Editing a nanobody against a VapC family toxin

The target is a type II toxin-antitoxin system VapC family toxin from Myxococcota.

Target sequence: MRIVLDAGALIALERRDKRLWSVLKLAATRRDDVLVPSTVVAQVWRGTRRQASLARALDQCVITGFDGMARDVGLLCGRTRTTDICDAHVALVATRSGDILYTGDPDDLEPLIAVCSGAAPVILPC

Starting nanobody, numbered sequentially along its chain: DVQLQASGGGSVQAGGSLRLSCVASQNVDDIFVAGWYRQVPGSQRERVALIPLGDIYIAGSVEGRFTISRDNAKNSIYLQMNNLKPEDSAVYYCRALYDKHYWGQGTQVTVSS

Backbone model:
Amino acid sequence: MRIVLDAGALIALERRDKRLWSVLKLAATRRDDVLVPSTVVAQVWRGTRRQASLARALDQCVITGFDGMARDVGLLCGRTRTTDICDAHVALVATRSGDILYTGDPDDLEPLIAVCSGAAPVILPC
Amino acid sequence: DVQLQASGGGSVQAGGSLRLSCVASQNVDDIFVAGWYRQVPGSQRERVALIPLGDIYIAGSVEGRFTISRDNAKNSIYLQMNNLKPEDSAVYYCRALYDKHYWGQGTQVTVSS
Repeated sequence: MRIVLDAGALIALERRDKRLWSVLKLAATRRDDVLVPSTVVAQVWRGTRRQASLARALDQCVITGFDGMARDVGLLCGRTRTTDICDAHVALVATRSGDILYTGDPDDLEPLIAVCSGAAPVILPC
Repeated sequence: DVQLQASGGGSVQAGGSLRLSCVASQNVDDIFVAGWYRQVPGSQRERVALIPLGDIYIAGSVEGRFTISRDNAKNSIYLQMNNLKPEDSAVYYCRALYDKHYWGQGTQVTVSS
């Protein structure tokens, strides 16, 4: 099983949200992959001491690269008339590689995911 | 392979109640997330209620009226729908994630005013 996290999910982990940390612990026990799009890391990482919990969470995650998806992200942005490259990257990772997507804003992600080919993930707000 | 059988739909007057059932062919303890979606013809399926490990999701439009539960002994996921409104009329589908995503056949819910 593959679980995709967006920026809102990483912010929740940084704030030590019990529910999201339980998801990471269960994924480790089950040997499930937790995927974070590389653009999402860039959205939230600032390198401060307050991010120690986030750093520990990211060490448990697989960072999914942008370079191989760059053209597909551009096509999705064009089709949906968005300029939000990060949300488009999340949508593509979630539909190609994800079973579950944890997101802080499902309303922003659902329209992008609806346009993508492939199986729709289960979207869970956080 | 997992099979999901949804049932319990029907016609009811506004204010009424229905209970939808989804019977799984495999142990529901192995489900990572399960729940109910609904679809009006010409629209996308929308999330209604989900029961992942730890947290329950209920869509805002049905909050306080719908509840989701799991019965491990019967391998079943239930949607209790109270105070039904005409806008709740749709085909309801159960979904479960085991090793991959499985969908049940739809069950029609019709709420007359």

All structures and changes in binding described here are computed predictions, not laboratory measurements.

1. What comes of L to D at position 50, where the binder's CDR2 leucine rests against target L124? The edit is predicted to diminish binding greatly, so the starting design remains the running best. The variant cannot be placed on the target with confidence, which leaves no new contacts to describe. A likely reason is the cost of pressing a charged carboxylate against a hydrophobic side chain.

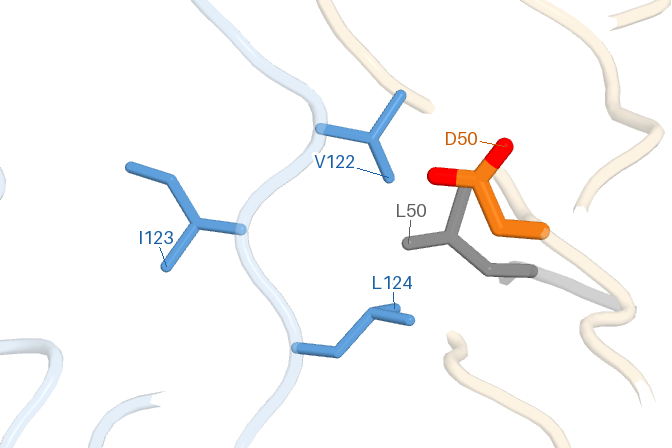
L to D at position 50, with the old side chain in gray, the new one in orange and target V122, I123 and L124 in blue. The close-ups each come from a single predicted structure, whose polar contacts are dashed; some don't hold up in repeat predictions, and the text doesn't count them.

2. How does Y to N at position 98 fare, given that this CDR3 tyrosine only grazes target M1? The variant comes out ahead in the prediction and becomes the running best. N98 also just brushes M1, while binder V33 loses contact with target I100 and binder H101 loses its hydrogen bond to the backbone of target D99. These contacts do not explain the gain.

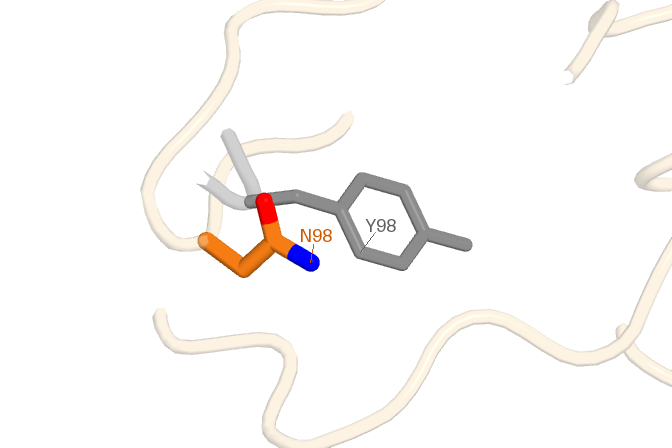
Y to N at position 98, with no target residue near enough to draw.

3. Binder H101, in CDR3, lies against target D99 and hydrogen-bonds to it, so what does H to S at position 101 do? This variant is expected to be a much weaker binder and is dropped. Serine makes no lasting contact with the target, and binder R95 loses its hydrogen bond to the backbone of target A120. Serine is probably too short to reach D99.

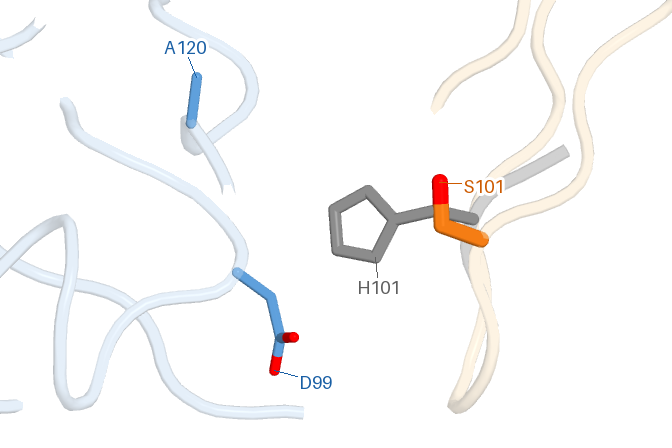
H to S at position 101, shown with target D99 and A120.

4. What about P to A at position 52, a CDR2 residue that sits against target L124? This edit is predicted to boost binding and is carried forward with N98. Alanine keeps the L124 contact, while others rearrange. Binder F32 trades target I100 for R30, binder V33 regains I100, and binder Y57 reaches target R19. Binder R47 and L97 stop packing against target I123 and M1, respectively. Removing the rigid proline ring may let the loop settle more comfortably.

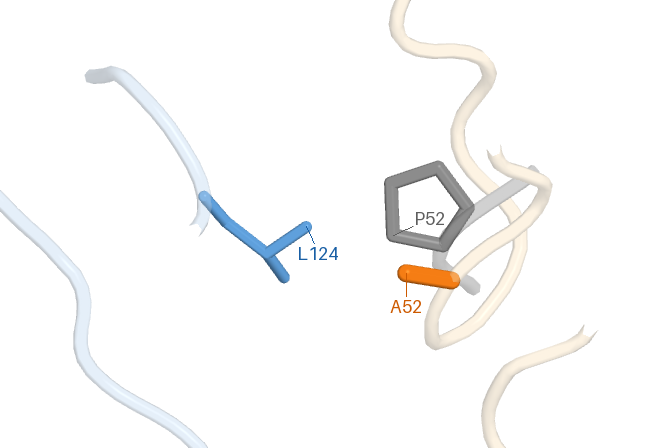
P to A at position 52, beside target L124.

5. What follows from R to N at position 95, where the CDR3 arginine touches target V122 and hydrogen-bonds to the backbone of A120 and P121? In the prediction, the variant comes out far behind the running best. Asparagine has no stable contact, and the binder shifts. Its V33, Q44 and R47 lose their links to target V122, A114 and E110, respectively. Meanwhile binder F32 meets target I3 and L26, and the backbone of binder D30 hydrogen-bonds to target R30. The long, positive side chain may help set the binder's orientation.

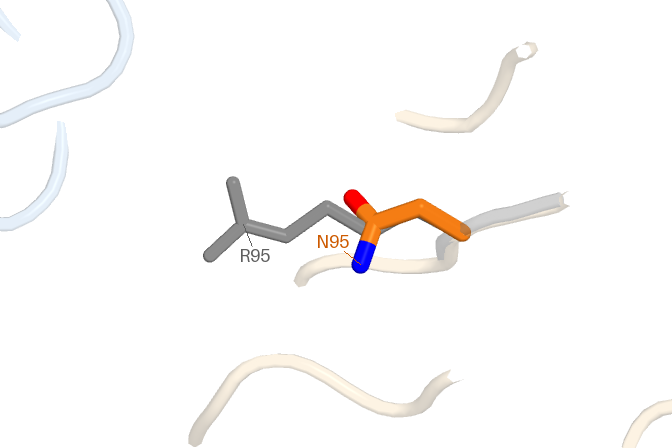
R to N at position 95, with the old binder laid onto the new pose and no target residue near enough to draw.

6. The CDR2 tyrosine Y57 leans on target R19, L124 and P125, so how does Y to Q at position 57 turn out? A much weaker binder is expected, and the tyrosine stays. Glutamine holds on to P125 alone. A flexible polar chain probably cannot cover this patch as a broad, flat ring does.

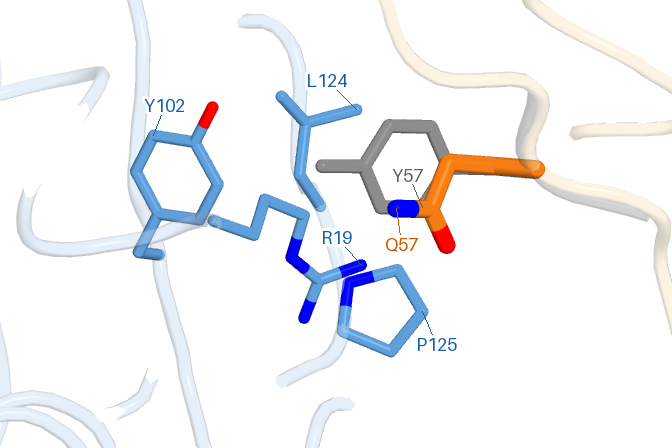
Y to Q at position 57, with target R19, Y102, L124 and P125.

7. What is the effect of F to L at position 32, where the CDR1 phenylalanine touches target M1 and R30? The variant is expected to be a stronger binder, so L32 joins A52 and N98 in the running best. Leucine keeps the same partners, while binder Q44 leaves target A114 and binder R95 loses its hydrogen bond to the backbone of target P121. The smaller hydrophobic side chain may fit more easily, though the contacts alone do not account for the gain.

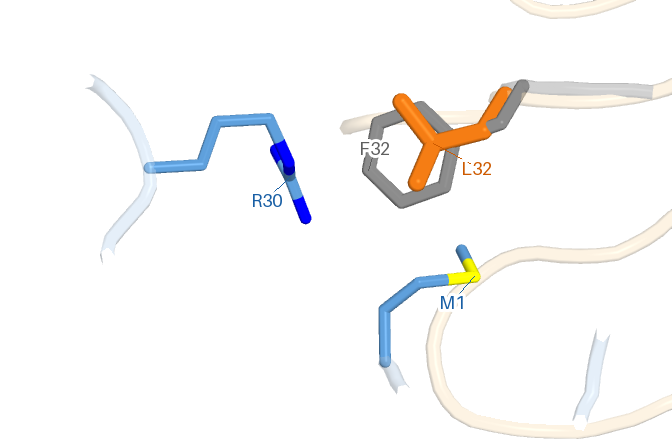
F to L at position 32, next to target M1 and R30.

8. How does H to N at position 101 do, replacing the histidine that touches and hydrogen-bonds to target D99? It comes out behind in the prediction and is not kept. Asparagine can form hydrogen bonds, yet it finds no steady partner on the target here. Polarity alone seems insufficient without the reach and shape of the histidine ring.

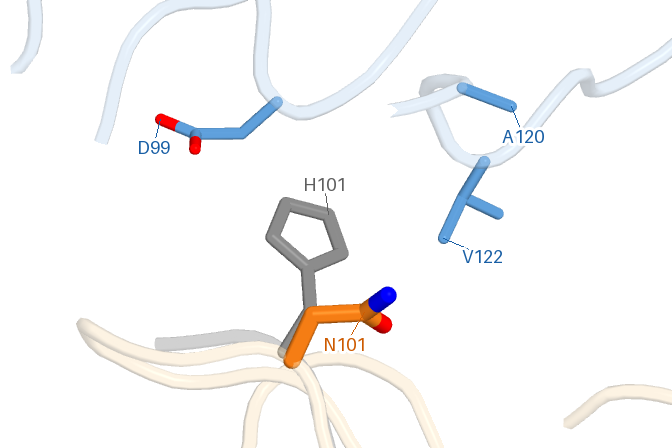
H to N at position 101, with target D99, A120 and V122.

9. The binder's own D99, in CDR3, only skims target M1, so what happens with D to E at position 99? Predicted binding is about the same, and the running best keeps its aspartate. The longer glutamate forms a salt bridge with target R30. Such a pairing may gain little overall, since both charged groups must give up some water and freedom of movement.

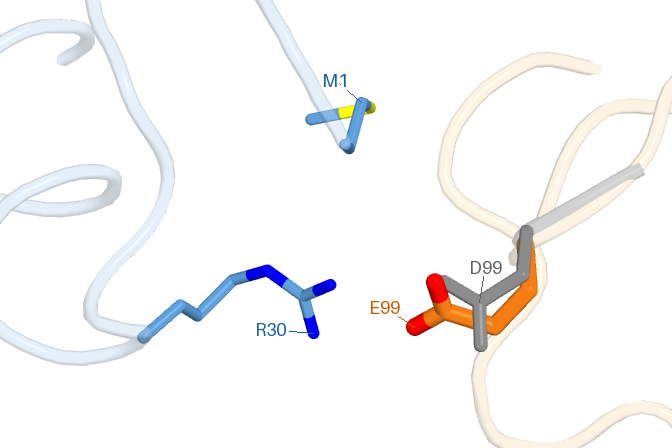
D to E at position 99 of the binder, with target M1 and R30.

10. What does H to K at position 101 bring, where histidine is hydrogen-bonded to the acidic target D99? It is predicted to diminish binding sharply, so histidine remains. Lysine still lies against D99 but hydrogen-bonds to the backbone of target G98 instead. Binder R47 also loses its salt bridge with target E110 and picks up target P125. A complementary charge apparently cannot substitute for histidine's geometry.

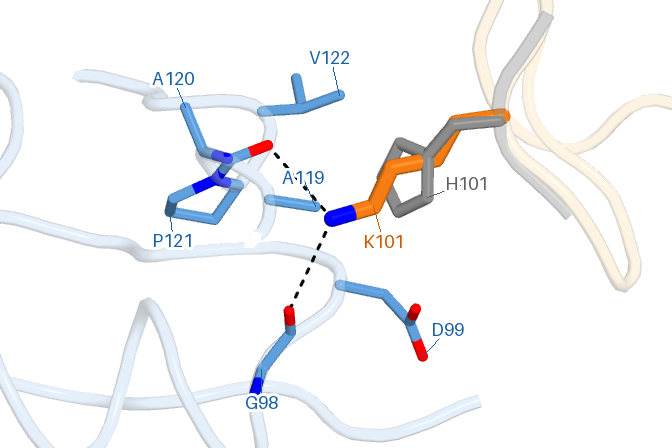
H to K at position 101, with target G98, D99 and A119 through V122.

11. Binder R95 rests on target V122 and hydrogen-bonds to the backbone of A120, so what results from R to K at position 95? The variant comes out roughly level in the prediction, and arginine is retained. Lysine lacks the hydrogen bond and only grazes V122. This suggests that a long, positively charged side chain matters more here than that particular bond.

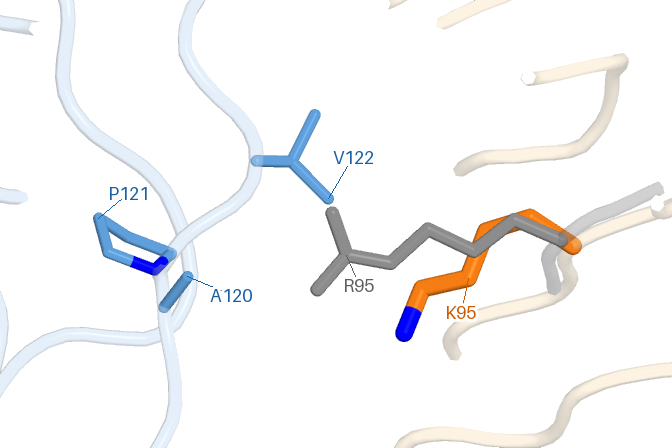
R to K at position 95, alongside target A120, P121 and V122.

12. What about Y to F at position 57, which removes the hydroxyl from the ring lying against target R19, L124 and P125? Binding is expected to be essentially unchanged, and the running best stands. Phenylalanine preserves all of those contacts. Taken with the glutamine variant, this points to the ring as the useful part of the tyrosine.

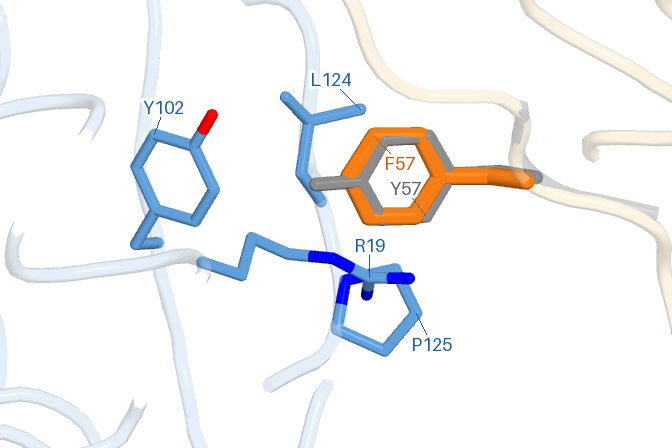
Y to F at position 57, with target R19, Y102, L124 and P125.

13. How does D to E at position 30 play out, at a CDR1 site with no lasting target contact? The prediction puts it about even with the running best, and it is not adopted. Glutamate finds no stable partner either, so lengthening the side chain while keeping its charge probably leaves the interface much as it is.

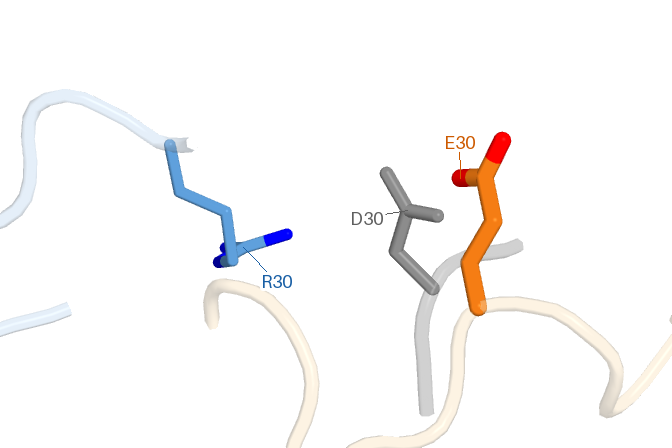
D to E at position 30, shown with target R30 nearby.

14. What happens with R to W at position 95, replacing the arginine that meets target V122 and the backbone of A120? The variant comes out far behind in the prediction and is set aside. Tryptophan touches V122 but makes no hydrogen bond to A120. Binder V33 loses target I100 and V122, and binder L32 exchanges target M1 for L26. Besides lacking the charge, the bulky ring may crowd its neighbors out of place.

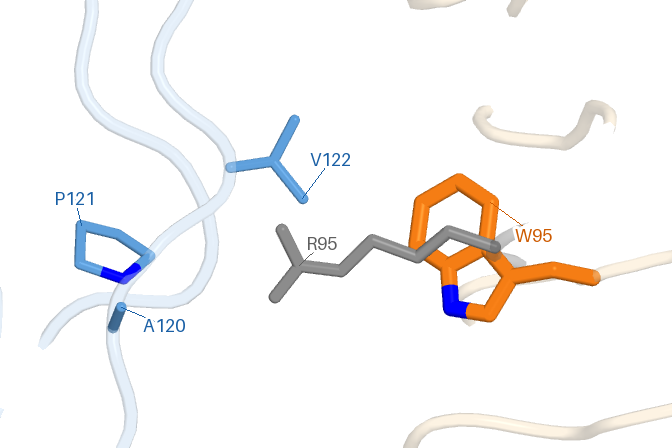
R to W at position 95, with target A120, P121 and V122.

15. Binder L53, in CDR2, nestles among target V23, L26, I100 and Y102, so what does L to F at position 53 do? Little change in binding is predicted, and leucine stays. Phenylalanine touches the same residues. This largely hydrophobic patch seems to have room for a ring without rewarding the extra size.

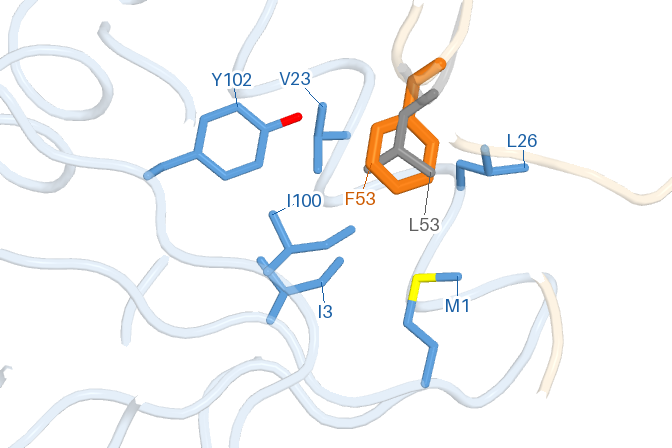
L to F at position 53, among target M1, I3, V23, L26, I100 and Y102.

16. How does H to M at position 101 fare, in place of the histidine that hydrogen-bonds to target D99? The variant is expected to be a weaker binder than the running best. Methionine leaves D99 for target V122. Binder R47 gains contact with target P125 but loses its salt bridge to E110 and its hydrogen bond to the backbone of I123. The added hydrophobic contact probably cannot repay the lost polar ones.

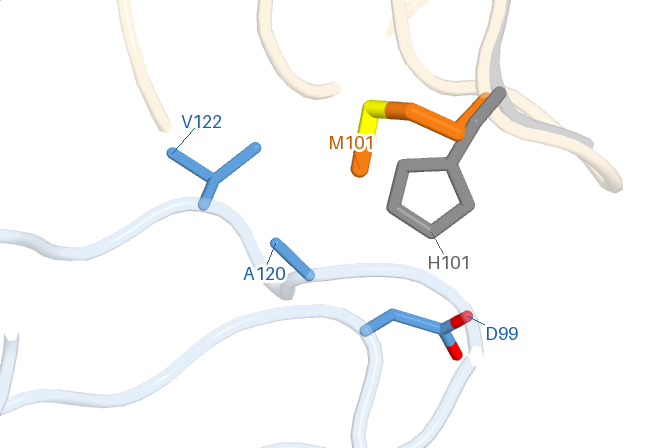
H to M at position 101, with target D99, A120 and V122.

17. What comes of R to P at position 95, where arginine touches target V122 and hydrogen-bonds to the backbone of A120? The edit is predicted to diminish binding greatly and is discarded. Proline has no steady target contact, and the binder moves. Its L50 and L97 gain target L124 and V122, respectively, but its L53 loses target V23 and Y102, and its Y57 loses target R19. Proline removes the long, charged side chain and may also distort the base of CDR3.

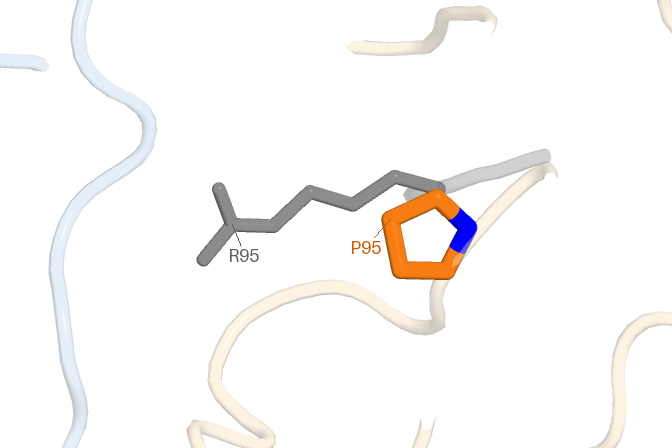
R to P at position 95, with the old binder laid onto the new pose and no target residue near enough to draw.

The best design overall combines Y to N at position 98, P to A at position 52 and F to L at position 32. It comes out far ahead of the starting nanobody in the prediction, and its interface is modelled with confidence.

Final sequence: DVQLQASGGGSVQAGGSLRLSCVASQNVDDILVAGWYRQVPGSQRERVALIALGDIYIAGSVEGRFTISRDNAKNSIYLQMNNLKPEDSAVYYCRALNDKHYWGQGTQVTVSS

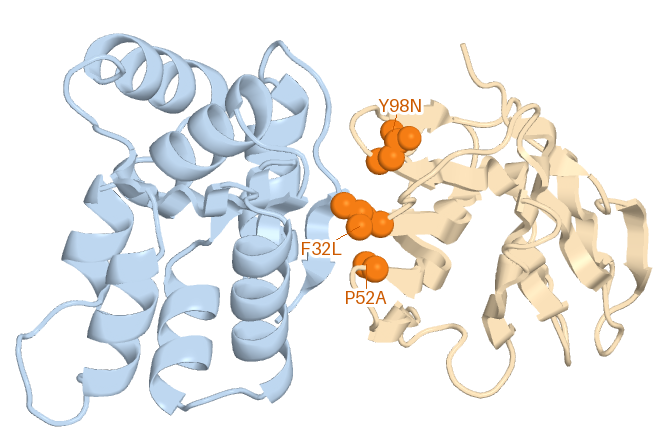
The whole final complex, with the target in pale blue, the binder in pale orange and the side chains that differ from the start as orange spheres.

What, then, does this target want from a binder? The predictions favor hydrophobic side chains from CDR1 and CDR2: L32 against target M1 and R30, V33 against target I100 and V122, and a small A52 against target L124. Binder position 53 takes leucine or phenylalanine in the patch around target L26, and position 57 does best with an aromatic ring across target R19, L124 and P125. In CDR3, L97 adds contact with target M1, D99 and I100.

Around this packing, the predictions favor specific polar residues. Binder H101 outperforms every replacement tried, each of which loses the hydrogen bond to target D99. Binder position 95 calls for arginine or lysine, and position 98 prefers asparagine to tyrosine for unclear reasons. The salt bridge from framework R47 to target E110 disappears in several variants that fall behind, though no edit tests it alone. The predictions argue against aspartate at binder position 50, glutamine in place of the ring at 57, an uncharged residue at 95, and giving up the histidine at 101.